The site on this bacterial glycine cleavage system H protein poses a mixed chemical problem. Acidic side chains and exposed loop backbone lie beside small nonpolar patches, so a binder has to cover the hydrophobic spots without leaving the neighbouring polar groups stranded.

Target sequence: MMNVPTDLKYTESHEWVKLSKNNEIATIGLTDFAQEELTDIVYLDLPKVGDEIEATTECAVVESVKAASDIYAPLSGKVIEVNQAVLDDPALVNEDAFGKGWLFKIKLADPAELEELLSDSDYEEILSEKERPDDDEDEEK

The starting design is a helical minibinder of 68 residues: SEEEEEEEEIEEELERLILELAQEAEKKYGFNPARVVERLREKLKKMDPEERKKFKKKIERILRKLRQ

A model of the two together, with the target as the first chain:
Amino acid sequence: MMNVPTDLKYTESHEWVKLSKNNEIATIGLTDFAQEELTDIVYLDLPKVGDEIEATTECAVVESVKAASDIYAPLSGKVIEVNQAVLDDPALVNEDAFGKGWLFKIKLADPAELEELLSDSDYEEILSEKERPDDDEDEEK
Amino acid sequence: SEEEEEEEEIEEELERLILELAQEAEKKYGFNPARVVERLREKLKKMDPEERKKFKKKIERILRKLRQ
């Protein structure tokens, strides 16, 4: 089931962002669309606490039975927490992408970047384009 | 040593499991089995013995899921 929670922000590269009440901390994960496209996830290479990441750049790698893919940073910031549970059991991303499958948290460096994130409605529109029969965005096999 | 023999046995089991996974993934998803094997072998080479034990369990779980 493809779920797009209304309390999150999104990217075109299929990451979700949950903001703290004061917008200082962001929790980052992969959407249901991303985990379904990847199939069974076998390995995650996440940033380390203390790393600084820059919005729109590669910051992590997910390996699945299907492929290895880059995870792009939704926002610039400093990594303050990494989910050890998904490192130990990557299937959590497949099973609970928006909950137990979260990947890491950052302290935001540039709050202006929040304006670039997609709302749930914007993201749902992107997903509807990918479900059309003549859309080649699904990567040819 | 006994530790070296155990580690070699786990590596051999992982090689077999990776081949089985590639075959099941081809059946279910149509993926190229040679590409699946190549990628997972590269990850295996970078793992220490404790990571390999965990990786074995992860692959076994995925195989059970794919065979349902």

All structures and outcomes here are computed, with each verdict resting on a predicted interface score and none on a measured affinity. Every edit is made to the binder, on the best design so far, called the baseline.

Trial 1 makes the edit R39L in helix 2, and predicted affinity is lower. Binder R39 forms a salt bridge with target E63, hydrogen bonds to the backbone of S64, V65 and K66, and lies against A67. Leucine can supply neither the charge nor the side-chain hydrogen bonds, and the variant cannot be placed on the target with confidence.

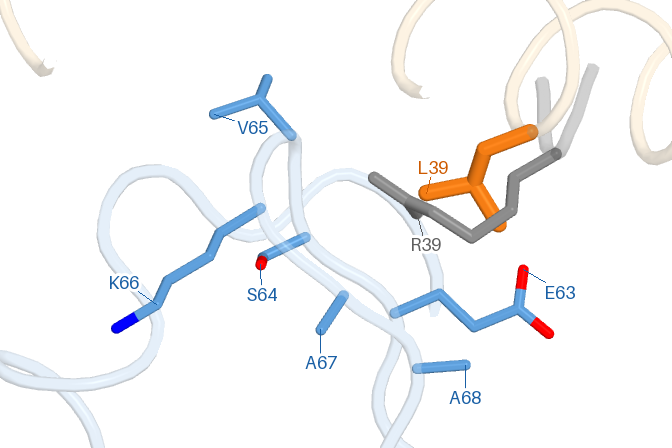
R39L beside target residues E63 to A68, with the old side chain in gray, the new one in orange and the target in blue. These views use one predicted model apiece and draw its polar contacts as dashes; only those that persist from model to model count as bonds in the text.

With R39N in trial 2, predicted binding is reduced. Again no reliable pose emerges. Asparagine can donate hydrogen bonds, but it is neutral and probably too short to link target E63 with the adjoining loop as arginine does.

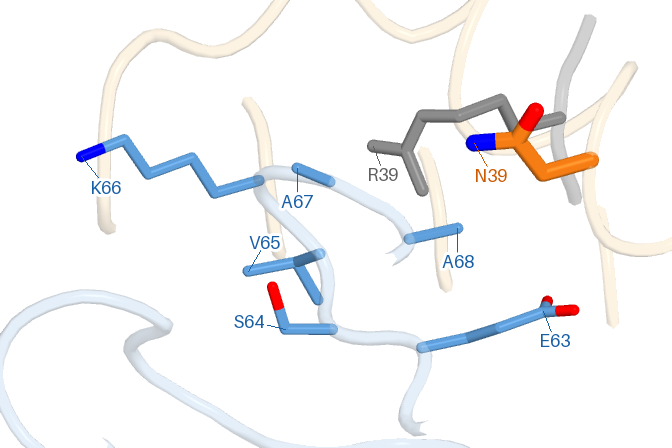
R39N with target residues E63 to A68.

Trial 3 tries K58H in helix 3, which is superior by the score. The lysine hydrogen bonds to the backbone of target L87 and touches P90. Histidine keeps both contacts, and also rests on D88 and bonds to its backbone, suggesting that a shorter side chain fits well here. Elsewhere, binder E51 gains a hydrogen bond to target Y43, while binder R61 loses its salt bridge with E95. H58 enters the baseline.

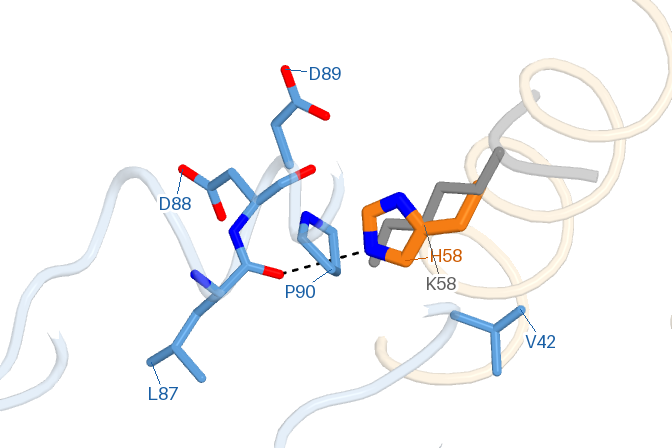
K58H with target V42, L87, D88, D89 and P90.

In trial 4, A25V in helix 1 is expected to hurt. Alanine only grazes target V65, whereas valine packs against it, and binder H58 picks up contacts with I41 and A91. However, binder Y29 loses target T39 and D40, and binder F31 loses T39. The branched side chain may hold this end of the binder away from the target loop.

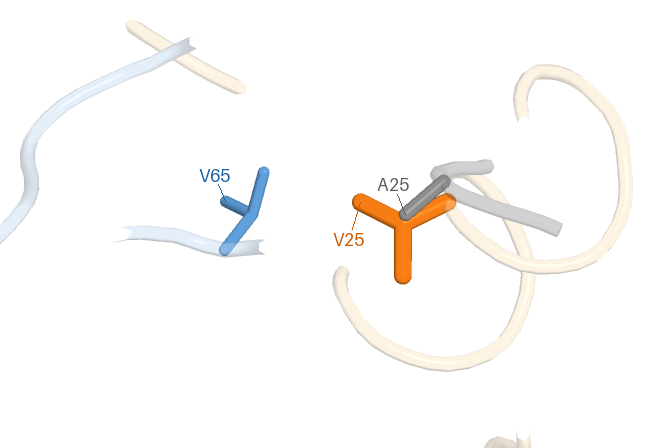
A25V next to target V65.

Trial 5 combines Y29M in helix 1 with I62F in helix 3, and predicted affinity is much lower. In the baseline, Y29 leans on target T39 and hydrogen bonds to D40, while I62 covers D40 and V42. The variant has no dependable pose. Methionine lacks the tyrosine hydroxyl and phenylalanine may be too bulky, but the two effects cannot be separated.

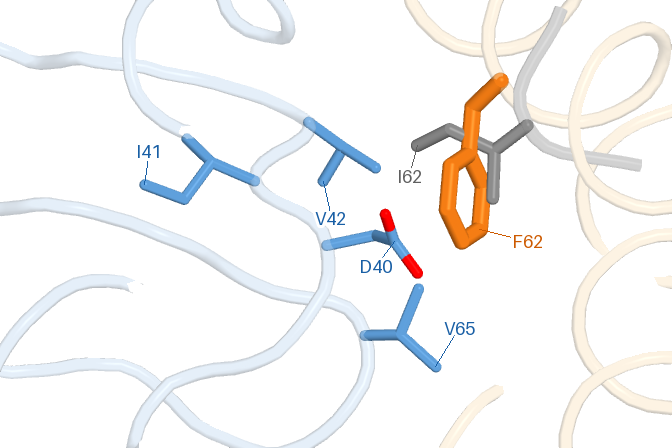
I62F with target D40, I41, V42 and V65.

The pair in trial 6, F31I and K54R, is inferior by the score. In the loop after helix 1, the F31 ring spans target T39, V65 and K66, whereas isoleucine just brushes the latter two. In helix 3, arginine touches target D88 without retaining the salt bridge of K54. Binder R39 and H58 also lose backbone hydrogen bonds to K66 and D88 respectively, despite some new contacts elsewhere. Either edit could be responsible.

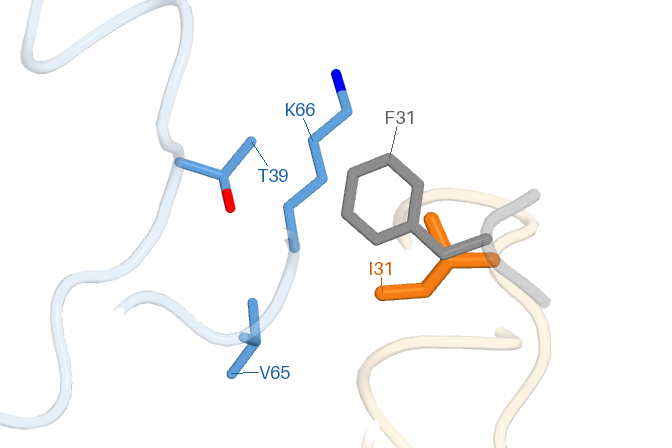
F31I with target T39, V65 and K66.

Trial 7 introduces L40A and I62D, and predicted binding is greatly reduced. No trustworthy pose is found. Alanine removes the helix 2 leucine that lies against target E63, and aspartate puts a negative charge where I62 meets target D40 and V42. Lost packing and charge repulsion are both plausible causes.

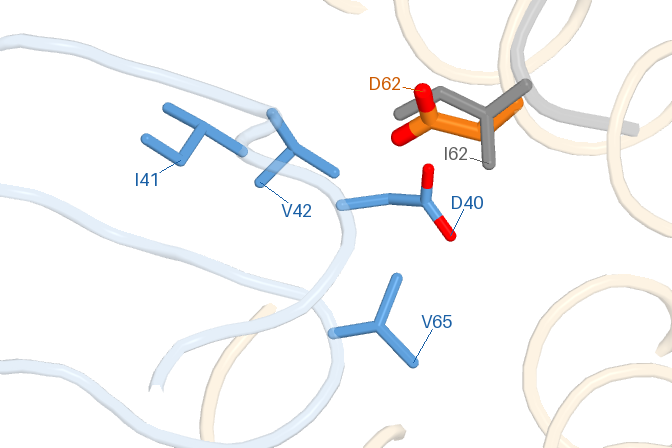
I62D, with the variant laid onto the earlier design's pose, near target D40, I41, V42 and V65.

For A22G with I62V in trial 8, predicted affinity is higher. Position 22 in helix 1 has no persistent target contact as either residue. V62 stays on target D40 but gives up the contact that isoleucine makes with V42. These contacts do not explain the gain, and neither edit can be credited alone. Both are carried forward.

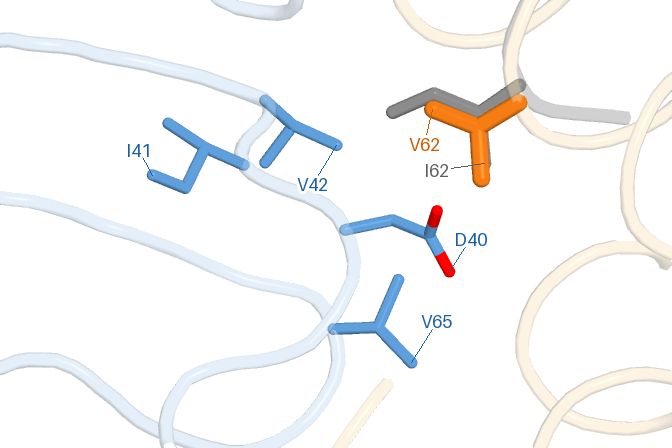
I62V with target D40, I41, V42 and V65.

Trial 9 applies A25V to this new baseline, where it is far inferior by the score. Valine again presses on target V65, and binder V62 reaches V42. Meanwhile binder L21 and R39 lose their contacts with V65, and F55 leaves V42. The extra bulk seems to displace existing partners.

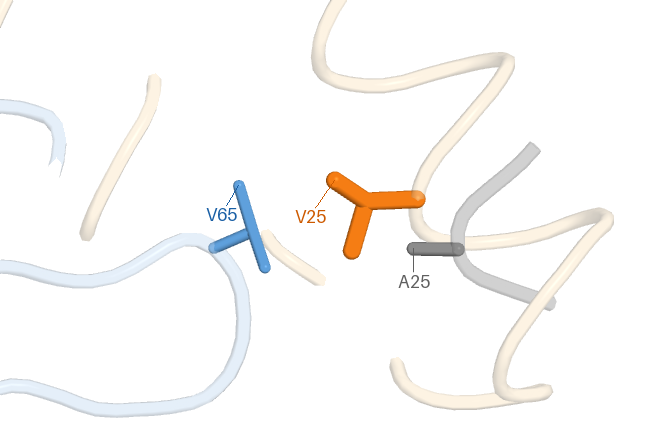
A25V beside target V65.

In trial 10, H58T improves predicted binding. By this stage the histidine packs against target D88 and P90. Threonine keeps P90 and trades D88 for V42, so its small, branched side chain probably suits the space between those two nonpolar residues. T58 joins the baseline.

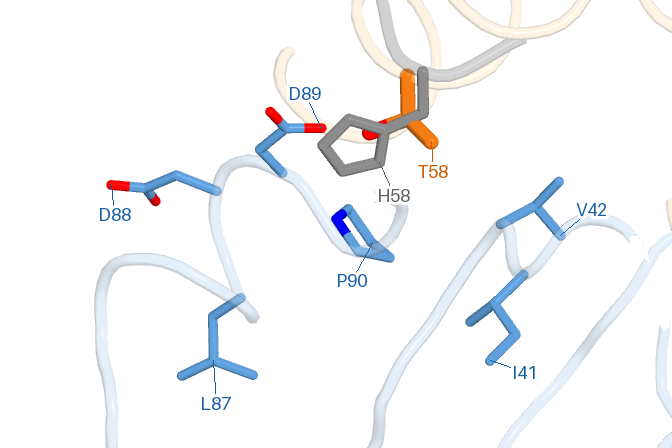
H58T with target I41, V42 and L87 to P90.

Trial 11 pairs V36N in helix 2 with R61W in helix 3, a combination expected to hurt badly. V36 makes only glancing contact with target V65, while asparagine packs on it and bonds to its backbone. Tryptophan merely skims A91, giving up the salt bridge of R61 with target D89 and its hydrogen bond to the D88 backbone. Binder R39 also loses its bonds to the V65 and K66 backbone, and E51 its bond to Y43. Removing a positive charge from an acidic patch is a likely cost, though it is not tested alone.

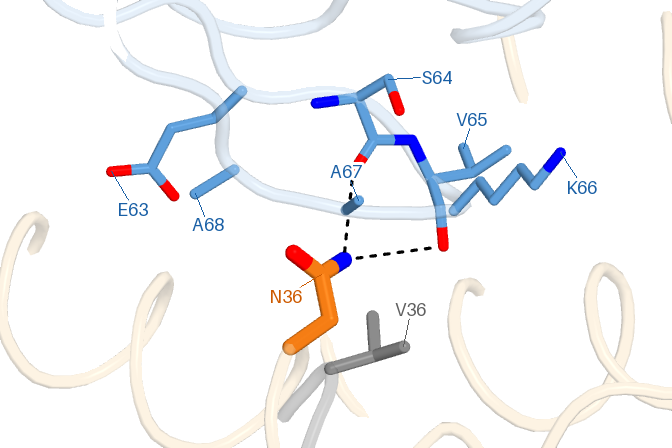
V36N, with the old binder laid onto the new pose, near target residues E63 to A68.

With V36L in trial 12, predicted binding is essentially unchanged. Leucine makes fuller contact with target V65, and binder L40 and V62 both reach V42. The same R39 and E51 hydrogen bonds disappear as in trial 11, so added packing may be offsetting lost polar contacts. The baseline keeps V36.

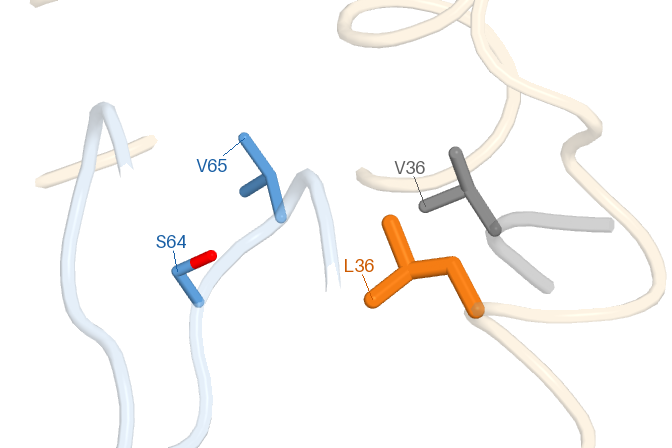
V36L with target S64 and V65.

Trial 13, N32Q, comes out about level by the score. Neither amide in this binder loop makes a lasting contact with the target, which fits the lack of effect. N32 stays.

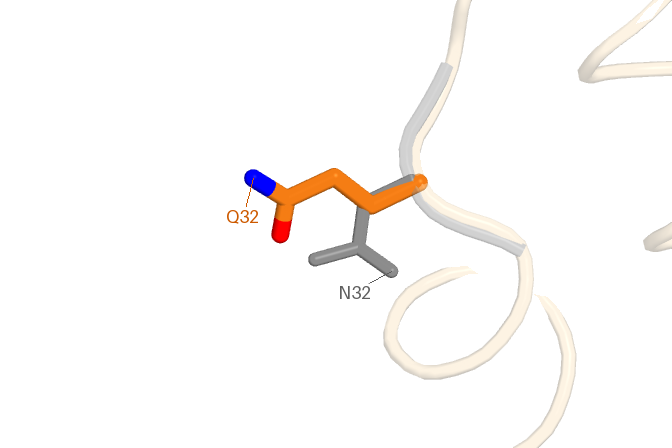
N32Q, with no target residue close enough to be drawn.

Trial 14 tests A25V on the baseline containing T58, and predicted affinity is lower. The light touch on target V65 again becomes full packing, this time with no other contact changing. Crowding remains a possible reason across all three backgrounds, but here the contacts do not reveal it.

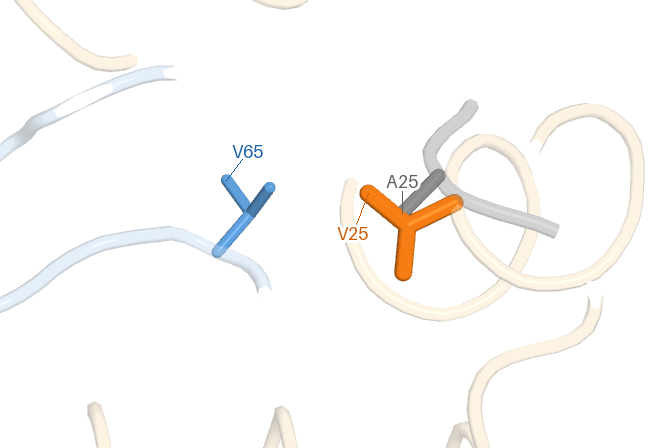
A25V and target V65.

In trial 15, I59L in helix 3 leaves predicted affinity about the same. Isoleucine has no regular target partner, while leucine reaches V42. Binder F55 and T58 already cover that valine, so more contact may add little. The edit is not kept.

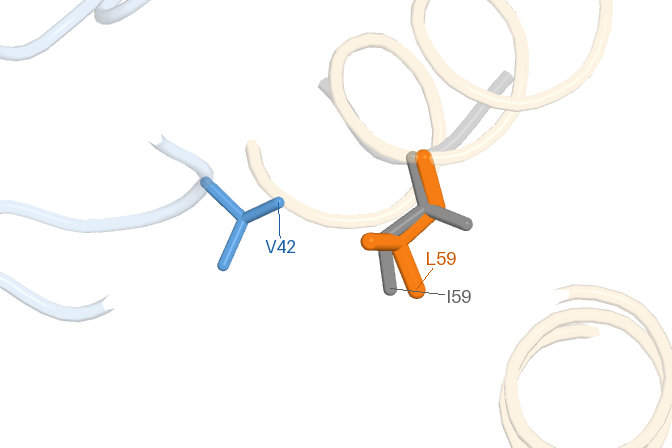
I59L with target V42.

Trial 16 brings together K54E and T58Y, and predicted binding is sharply reduced. Glutamate forfeits the salt bridge of K54 with target D88. Tyrosine retains the V42 and P90 contacts, adds D89 and A91, and hydrogen bonds to the backbone of I41 and A91. Although packing also increases elsewhere, binder R39 loses its bonds to V65 and K66, and E51 its bond to Y43. The charge reversal, the large ring or both may be at fault.

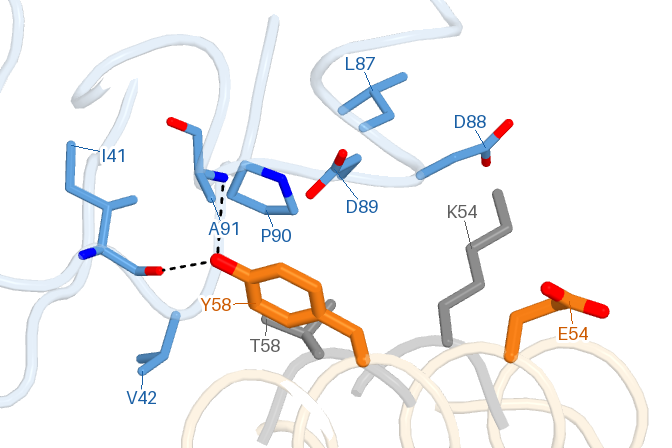
T58Y and K54E with target I41, V42 and L87 to A91.

R39E, in trial 17, is inferior by the score. The arginine's salt bridge and backbone hydrogen bonds give way to a carboxylate close to target E63, where repulsion is likely. Binder E51 loses Y43 and F55 loses V42, and new contacts from binder L40 and R61 apparently do not compensate.

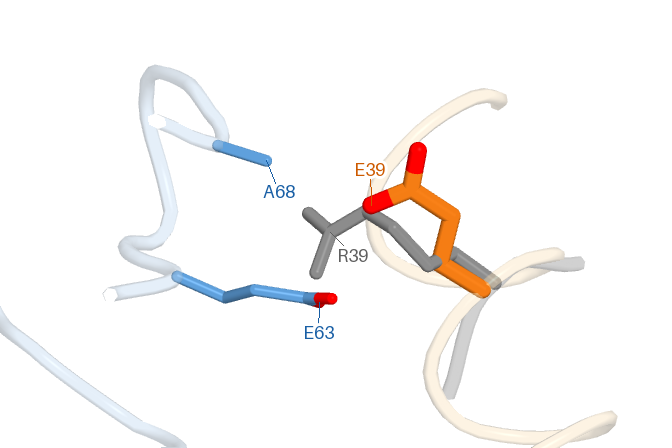
R39E, with the old binder laid onto the new pose, near target E63 and A68.

Trial 18 makes F55D in helix 3, and predicted affinity is much lower. The phenylalanine covers target V42, whereas aspartate finds no stable partner. The pose shifts, binder M47 comes off target Y43, and R39 loses its bonds to the V65 and K66 backbone. This suggests that the ring helps seat the whole binder.

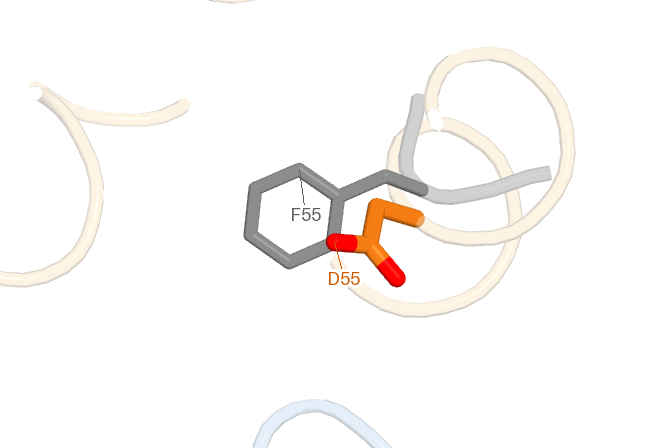
F55D, with the old binder laid onto the new pose and no target residue near enough to be drawn.

The best design overall is the baseline from trial 10, which differs from the start by A22G, K58T and I62V. It is far superior to the start by the score, and its modelled interface is confident.

Final sequence: SEEEEEEEEIEEELERLILELGQEAEKKYGFNPARVVERLREKLKKMDPEERKKFKKTIERVLRKLRQ

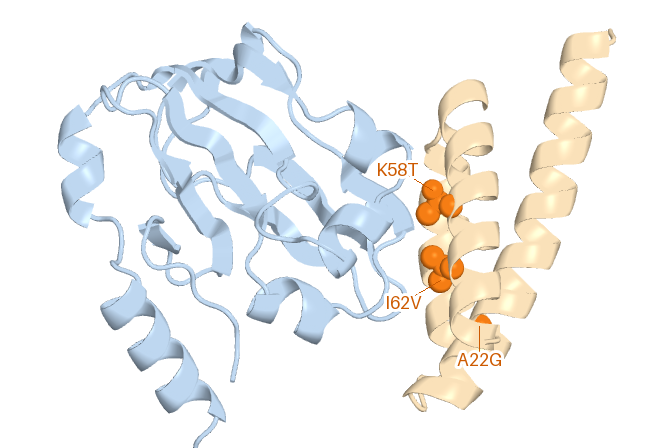
The final complex, with the target in pale blue, the binder in pale orange and the side chains that differ from the start as orange spheres.

Against this target, the predictions favor a long, positive hydrogen-bond donor at binder position 39, where arginine joins target E63 to the backbone of S64, V65 and K66 and outperforms leucine, asparagine and glutamate. They also favor nonpolar cover for target V42, with F55 on it and a compact threonine at 58 between V42 and P90.

The other preferences are less certain, because they come from paired edits or from the modelled contacts alone. Binder K54, R61 and K65 supply positive charge to target D88, D89 and D40 respectively. The aromatic Y29 and F31 cover the T39 region, with F31 and L21 also on V65, and a modest aliphatic residue at 62 rests on D40. Binder K43, M47 and E51 gather around target Y43.

The predictions argue against acidic residues at 39 or 55 and against valine in place of the small A25, and they give reason for caution with acids at 54 or 62 and large rings at 58, 61 or 62. Conservative edits at 32, 36 and 59 make little difference, and added contact by itself is no sign of better predicted binding.